Engineer: The target is the hydrogenase maturation factor HypA, from an unclassified Candidatus Omnitrophota: MHDIMFAGRIVDLLKDKIGKGAEQKHIVVNIALGPFTHVTAESLRSAFRILIEKESLENVVLNIQTNDVVIKCKKCGASEKIIKPVAVCPECGWGDFEIENAEEFVIQSIEIKEA

The starting design is a 94-residue minibinder: SKEAELWAQYYLLYLIKKLSKQTGVSEDEIREMFRGKSQEEKIDVLVQIMKEKGLLGYFTPEEARKMLVEQAEQFAETELAREVNPDMRALAQQ

Predicted structure:
């Protein structure tokens, strides 16, 4: 469901930005997926492939980065990339955190290259 | 498990940020409402804010509560699977 929505946002941006001038070019869209989204890189690519075939778009490649959870300690301000969760800040022992990277989906850039 | 509960706690902190952005209620106000509460009670706080701000749509508060519990549990299960399978993490980073 959200994968179709995100894929549609990519197509909309491409139509807005690329116009006729992008013919015969290779286009790379750089995307970041946040850690809290249920959308995977695979599901996003699958939804996007369906849309670009329907829209007859140029060769477009998605470069998708999936971010790890990053927390910030509310007391000392240390930021930590989390692979294994922690109950307390490793730097100071404080137990309150905030999420630093809550964004679910970001189109970071579009790169246009000659074929 | 303990790790699953910690992952679910991070999901609730994410929901604070998301709900704060949607409603204008400050993150610190929501975090203060969490003080001394169980994870179930924290979810009840979030659902009550959603109700008061008109974000439930067609869902009842109990349906919304169940949805948030399921989302937090699914997030925790996904992150636990990533810990066990490093190759899944590498693919996700591409």
């Amino acid at each position: 469901m959200h994968d179709i929505m995100f894929a549609g946002r990519i197509v909309d941006l491409l139509k807005d930005k690329i116009g006729k001038g992008a013919e015969q070019k290779h286009i790379v869209v750089n995307i970041a997926l946040g850690p809290f989204t249920h959308v995977t890189a695979e599901s996003l690519r699958s939804a996007f492939r369906i849309l670009i075939e329907k829209e007859s778009l140029e060769n477009v490649v998605l470069n998708i980065q999936t971010n790890d959870v990053v927390i910030k300690c509310k007391k000392c301000g240390a930021s930590e990339k989390i692979i294994k969760p922690v109950a307390v800040c490793p730097e100071c022992g404080w137990g309150d955190f905030e999420i630093e990277n809550a964004e679910e989906f970001v189109i970071q850039s579009i790169e246009i290259k000659e074929a | 498990s303990k790790e699953a509960e910690l992952w679910a706690q991070y999901y609730l902190l994410y929901l604070i940020k998301k709900l704060s952005k949607q409603t204008g209620v400050s993150e610190d106000e929501i975090r203060e409402m969490f003080r001394g509460k169980s994870q179930e009670e924290k979810i009840d706080v979030l659902v009550q804010i959603m109700k008061e701000k008109g974000l439930l749509g067609y869902f009842t508060p109990e349906e919304a509560r169940k949805m948030l519990v399921e989302q937090a549990e699914q997030f925790a299960e996904t992150e636990l699977a990533r810990e066990v399978n490093p190759d899944m993490r590498a693919l996700a980073q591409q």

Where do they meet?

Analyst: The binder's first helix lies across a hydrophobic surface that includes target Phe36, Ile82, Pro85, Phe97 and Ile99, bordered by charged residues. Helices 2, 4 and 5 add contacts. All structures and binding changes here are computed predictions, with no measurement to confirm them.

Engineer: What does the binder mutation Lys21Arg do?

Analyst: Predicted binding is essentially unchanged, so the baseline stays. In helix 1, lysine only grazes target Glu103, whereas arginine forms a salt bridge with it. Competition from water may limit that bridge's value.

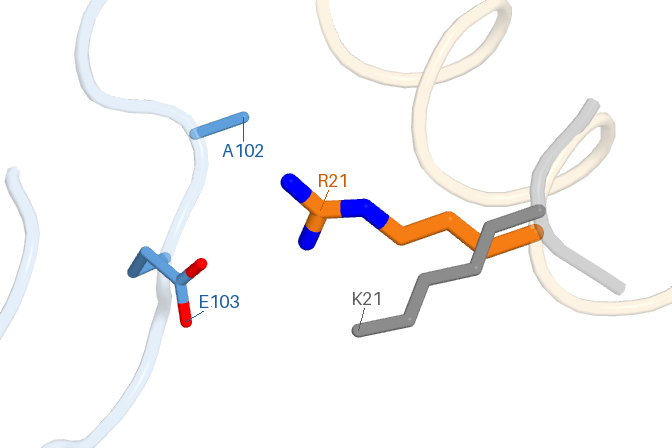
Lys21Arg beside target Ala102 and Glu103, with the old side chain gray, the new one orange and target residues blue. In every panel, a dashed line is a polar contact in that particular model; the discussion ignores those that don't recur across predictions.

Engineer: What about Leu6Met, Tyr11Gly and Lys21Tyr?

Analyst: Predicted binding is reduced, and the binder sits differently. Position 6 loses target Pro85, Val86 and Ala87, and position 11 loses target Phe36, while the new tyrosine meets target Phe36, Thr37 and His38. Glycine may also loosen helix 1.

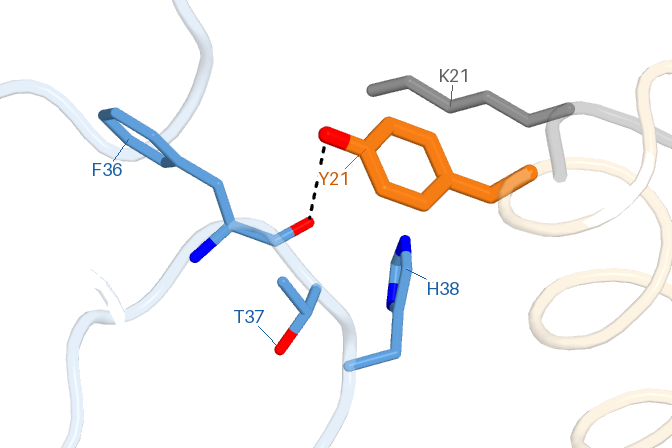
Lys21Tyr near target Phe36, Thr37 and His38, with the old binder overlaid on the new pose.

Engineer: And Leu6Tyr, Phe75Glu and Gln94Leu?

Analyst: These are predicted to diminish binding greatly, and no reliable placement emerges. Tyrosine may crowd the site by target Pro85, while glutamate puts charge where helix 4 had a ring against target Phe36.

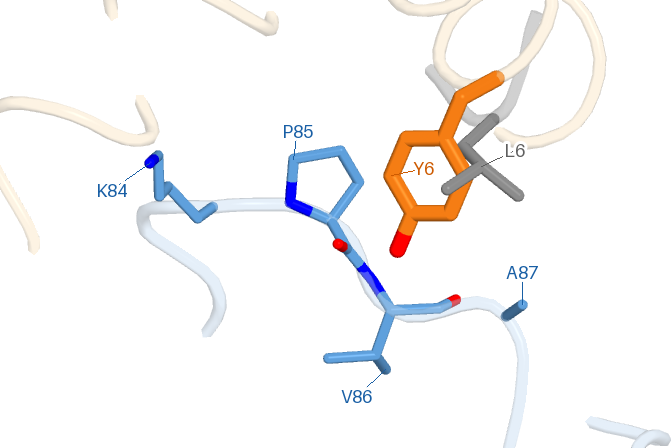
Leu6Tyr overlaid on the earlier pose, near target Lys84, Pro85, Val86 and Ala87.

Engineer: How does Arg89His fare?

Analyst: Predicted binding is about the same, and the mutation is not kept. Helix 5 loses a salt bridge to target Asp68 and contact with target Ile83, suggesting both are dispensable here.

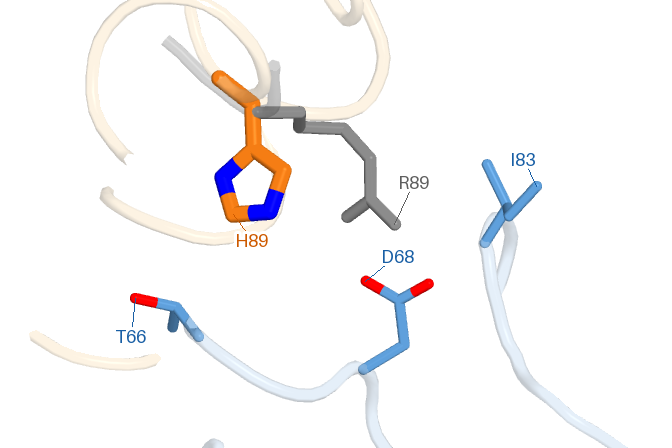
Arg89His with target Thr66, Asp68 and Ile83.

Engineer: What about Glu79Gln?

Analyst: Predicted binding is improved, making this the baseline. Either residue in helix 4 only brushes target Pro35, so direct contacts do not explain the gain, though binder Glu83 now rests against target Lys84.

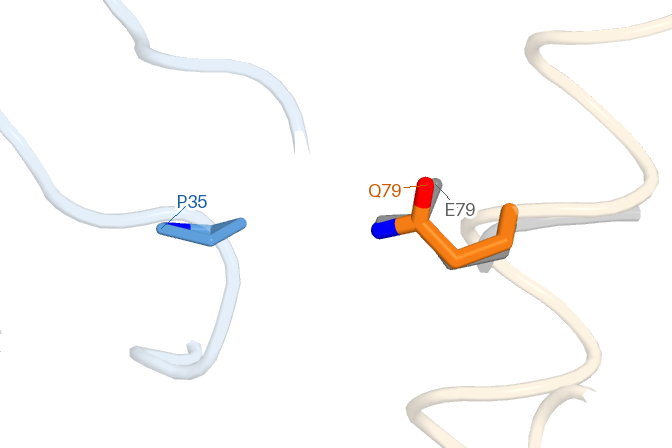
Glu79Gln beside target Pro35.

Engineer: And Leu13Val?

Analyst: It is predicted to diminish binding sharply. Valine still touches target Phe97 and Ile99, but neighbouring contacts shift. Binder Tyr10 gains packing, Tyr14 and Lys17 lose some, and Lys18 loses its salt bridge to target Glu104. The shorter, beta-branched side chain may reseat helix 1.

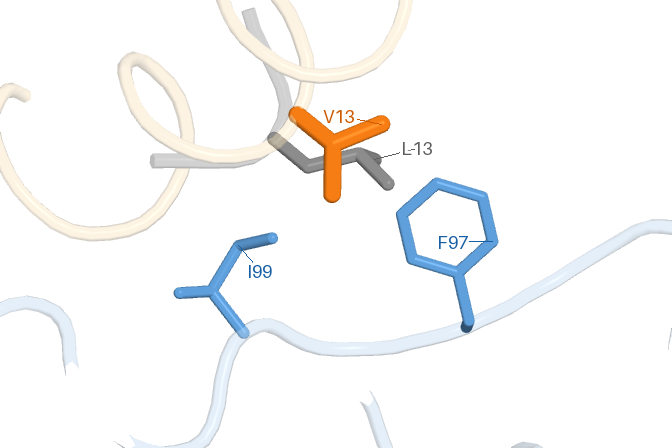
Leu13Val with target Phe97 and Ile99.

Engineer: What do Lys21Arg, Glu70Ser and Gln93Arg do together?

Analyst: They are predicted to boost binding, and all join the baseline. Binder Arg93 keeps a hydrogen bond with target Thr66 and adds a salt bridge to target Asp68, despite approaching target Lys81. Position 21 now pairs with target Glu103 as either residue, and position 70 makes no lasting contact. No single mutation can be credited.

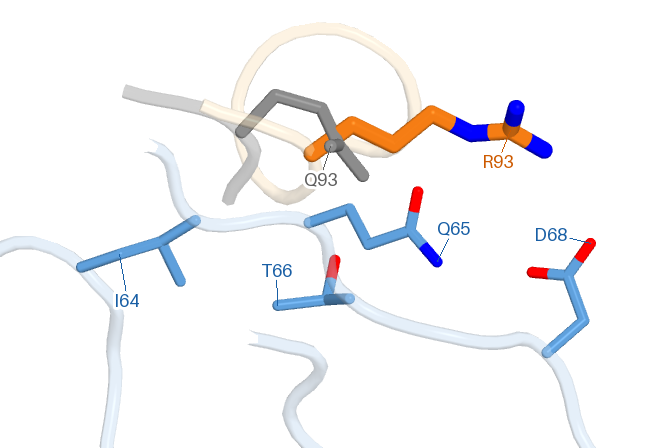
Gln93Arg with target Ile64, Gln65, Thr66 and Asp68.

Engineer: What about Leu6Phe, Trp7Tyr, Phe75Val and Arg93Glu?

Analyst: Predicted binding is greatly reduced, leaving the pose uncertain. Smaller side chains may undo tryptophan's broad contact around target Ile82 to Pro85 and phenylalanine's with target Phe36. Glutamate could also repel target Asp68.

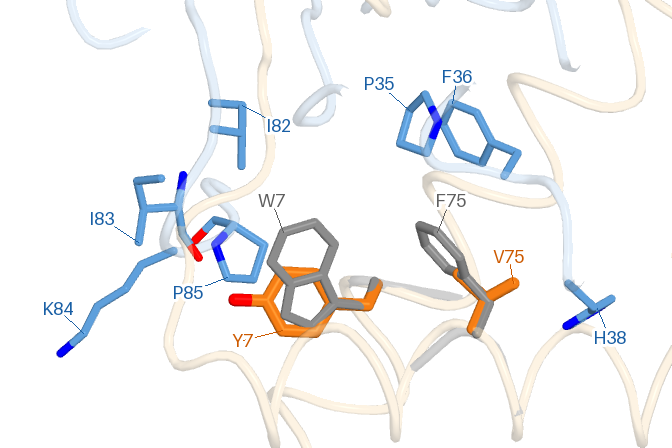
Trp7Tyr and Phe75Val overlaid on the earlier pose, near target Phe36 and Ile82 to Pro85.

Engineer: And Tyr10Phe, Arg82Lys, Arg89Gln and Gln94Asn?

Analyst: This design is predicted to diminish binding substantially. Binder Phe10 finds further hydrophobic partners but lacks the hydroxyl that bonds to the target's Val86 backbone, which may hold helix 1 in register. Binder Leu6, Trp7 and Leu13 all lose some packing, while the salt bridge to target Asp68 passes from position 89 to 82.

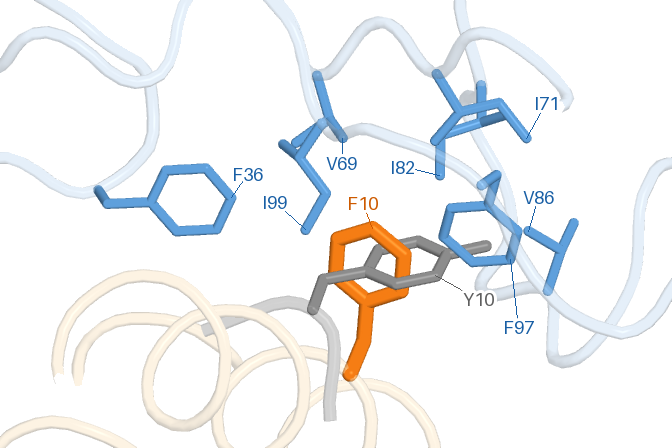
Tyr10Phe among target Phe36, Val69, Ile71, Ile82, Val86, Phe97 and Ile99.

Engineer: How about Glu3Asp, Tyr10Phe, Tyr11Phe and Arg31Thr?

Analyst: Predicted binding is much reduced. Positions 3 and 11 keep their packing, but the bond to target Val86 disappears again. Helix 2 also loses arginine's salt bridge to target Asp96 and its hydrogen bond to the target's Phe97 backbone. Any of these losses could contribute.

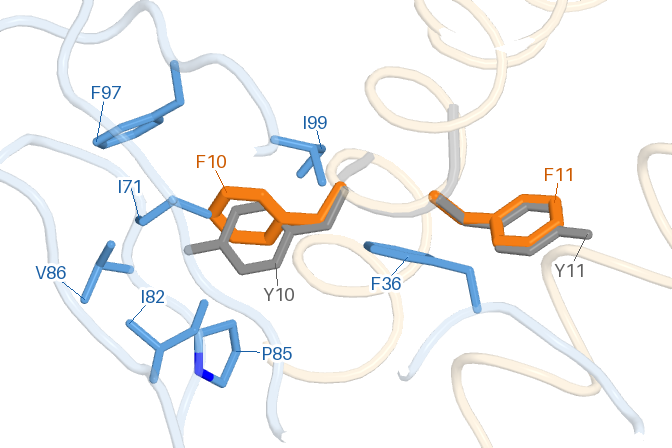
Tyr10Phe and Tyr11Phe with target Phe36, Ile71, Ile82, Pro85 and Val86.

Engineer: What follows from Glu3Leu, Leu6Phe and Glu83Lys?

Analyst: A large reduction in predicted binding, with no dependable pose. Positions 3 and 6 adjoin target Pro85 in the baseline, where a ring may fit poorly, and the new lysine could repel target Lys84.

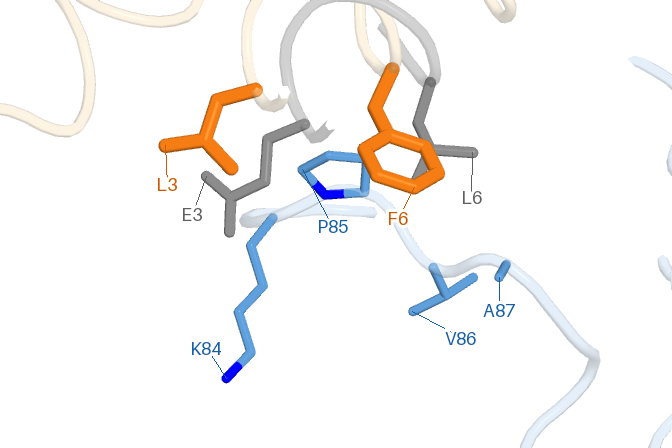
Leu6Phe and Glu3Leu with target Lys84, Pro85, Val86 and Ala87.

Engineer: And Gln74Glu?

Analyst: Predicted binding is reduced. From helix 4, both residues touch and hydrogen-bond to target His38, so the contacts offer no explanation. Partly burying a charge might be costly.

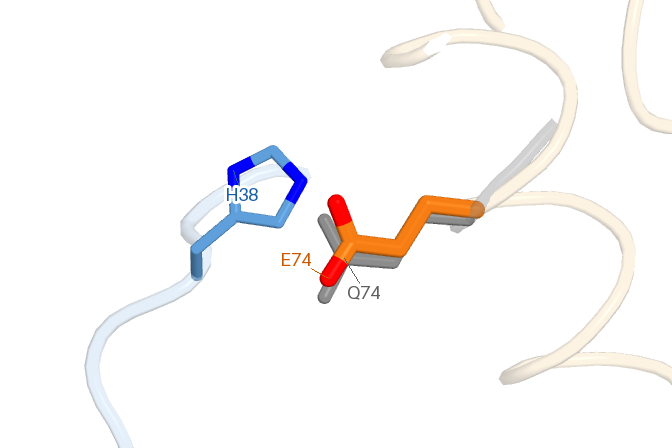
Gln74Glu beside target His38.

Engineer: What about Glu3Val, Trp7Val, Glu83Tyr and Gln94Glu?

Analyst: They are predicted to diminish binding severely, and the binder cannot be placed with confidence. Valine is probably too small to replace tryptophan across target Val69 and Ile82 to Pro85, though the other mutations may contribute.

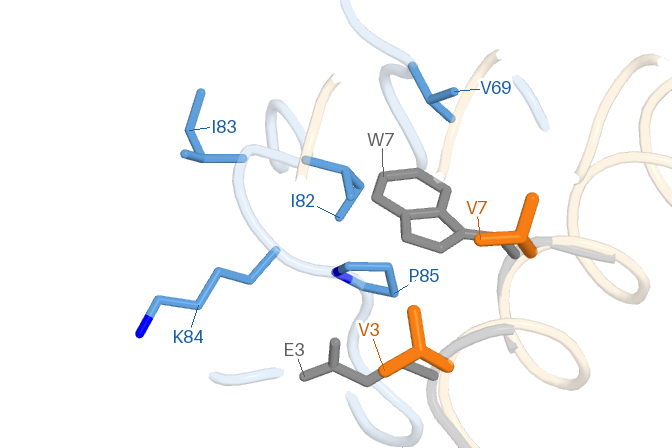
Trp7Val and Glu3Val with target Val69 and Ile82 to Pro85.

Engineer: And Tyr10Trp, Arg21Lys and Phe75Trp?

Analyst: Predicted binding is greatly reduced, and the arrangement is unresolved. Lysine at position 21 is tolerated earlier, so suspicion falls on the tryptophans. They may crowd target Ile82 and Phe36, and position 10 loses its hydroxyl.

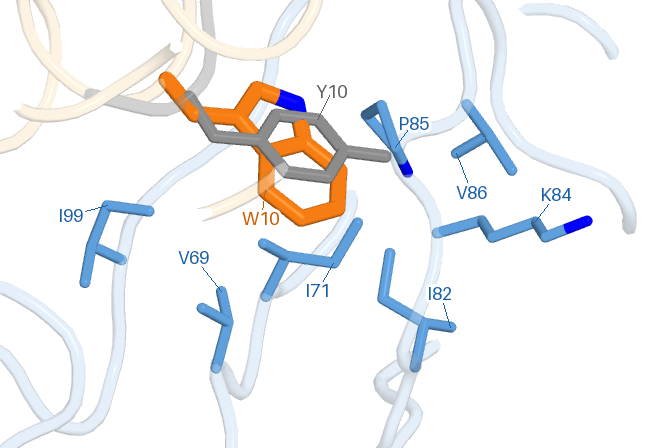
Tyr10Trp near target Ile71, Ile82, Pro85 and Val86.

Engineer: How do Ala72Val, Asp87Ala, Met88Leu and Arg93Gln fare?

Analyst: Predicted binding is improved, and this design becomes the baseline. Positions 72, 87 and 88 make no persistent target contact. The restored glutamine bonds to the target's Thr66 backbone, giving up both the bridge to target Asp68 and the possible repulsion from target Lys81. The contacts leave the gain unexplained, although helices 4 and 5 may be better stabilized.

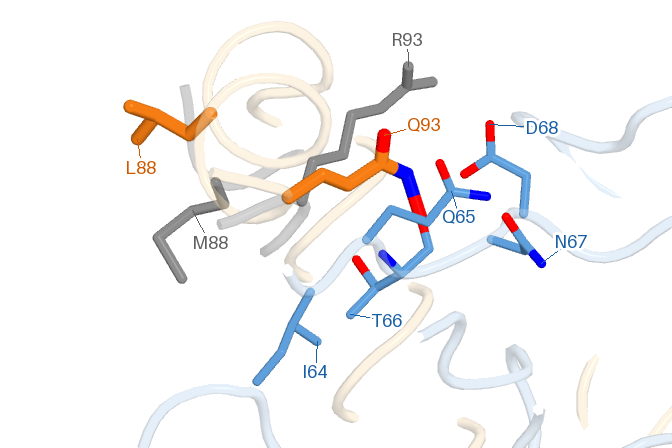
Arg93Gln and Met88Leu with target Ile64 to Asp68.

Engineer: What about Tyr10Leu, Tyr11Val, Phe75Leu and Gln93Met?

Analyst: Predicted binding is sharply reduced. Binder Leu10 keeps target Pro85 but loses target Ile71, Ile82 and the Val86 bond, while methionine drops the bond to target Thr66. Positions 11 and 75 still reach target Phe36, and new contacts elsewhere apparently cannot compensate.

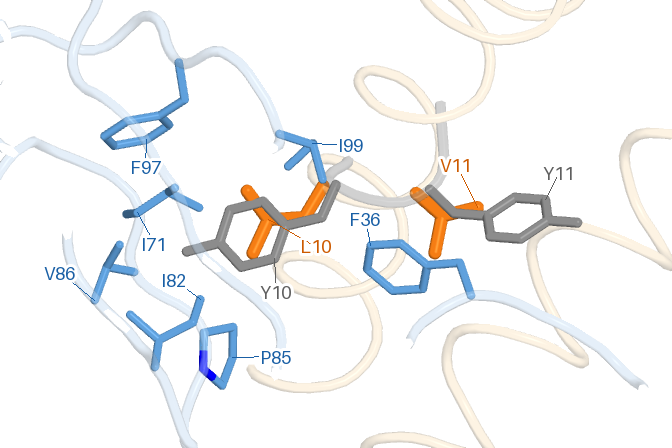
Tyr10Leu and Tyr11Val with target Phe36, Ile71, Ile82, Pro85 and Val86.

Engineer: And Leu6Tyr, Leu13Lys and Phe75Ile?

Analyst: These are predicted to diminish binding greatly, with no trustworthy pose. Lysine would bring charge against target Phe97 and Ile99, while the other mutations may disturb the fit at target Pro85 and Phe36.

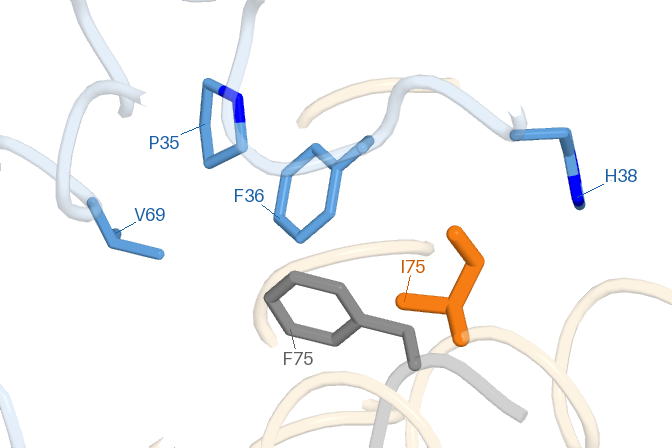
Phe75Ile with target Pro35, Phe36, His38 and Val69.

Engineer: Which design is best overall?

Analyst: The one carrying Lys21Arg, Glu70Ser, Ala72Val, Glu79Gln, Asp87Ala and Met88Leu. Its predicted binding is greatly improved over the start, and its interface is modelled with confidence.

Its sequence is: SKEAELWAQYYLLYLIKKLSRQTGVSEDEIREMFRGKSQEEKIDVLVQIMKEKGLLGYFTPEEARKMLVSQVEQFAETQLAREVNPALRALAQQ

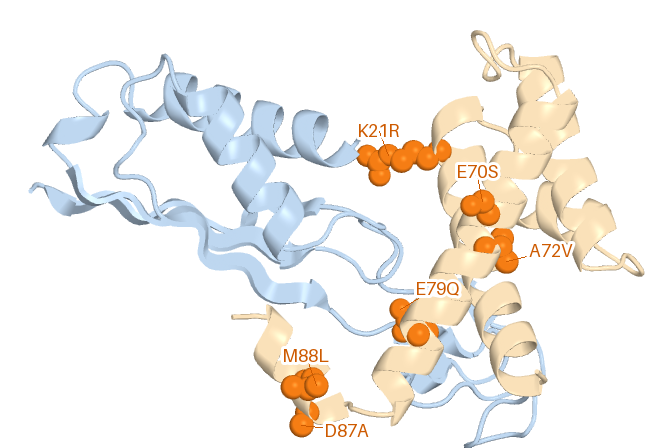
The final complex, with the target pale blue, the binder pale orange and side chains that differ from the start as orange spheres.

Engineer: What does this target want from a binder?

Analyst: The predictions favor a closely fitted hydrophobic face on helix 1. That means Leu6 and a broad Trp7 around target Pro85, Tyr10 with its hydroxyl reaching the target's Val86 backbone, and Leu13 against target Phe97 and Ile99. Binder Tyr11 and Phe75 supply rings against target Phe36. Of these binder positions, only 13 is changed alone, so the other preferences are inferred from combinations.

At the binder's edges, the predictions favor glutamine over glutamate at 74 and 79, and accommodate a positive residue at 21 facing target Glu103. They argue against shrinking, enlarging or charging the central hydrophobic side chains, or removing the hydroxyl of binder Tyr10. The predicted gains all come from mutations outside that core.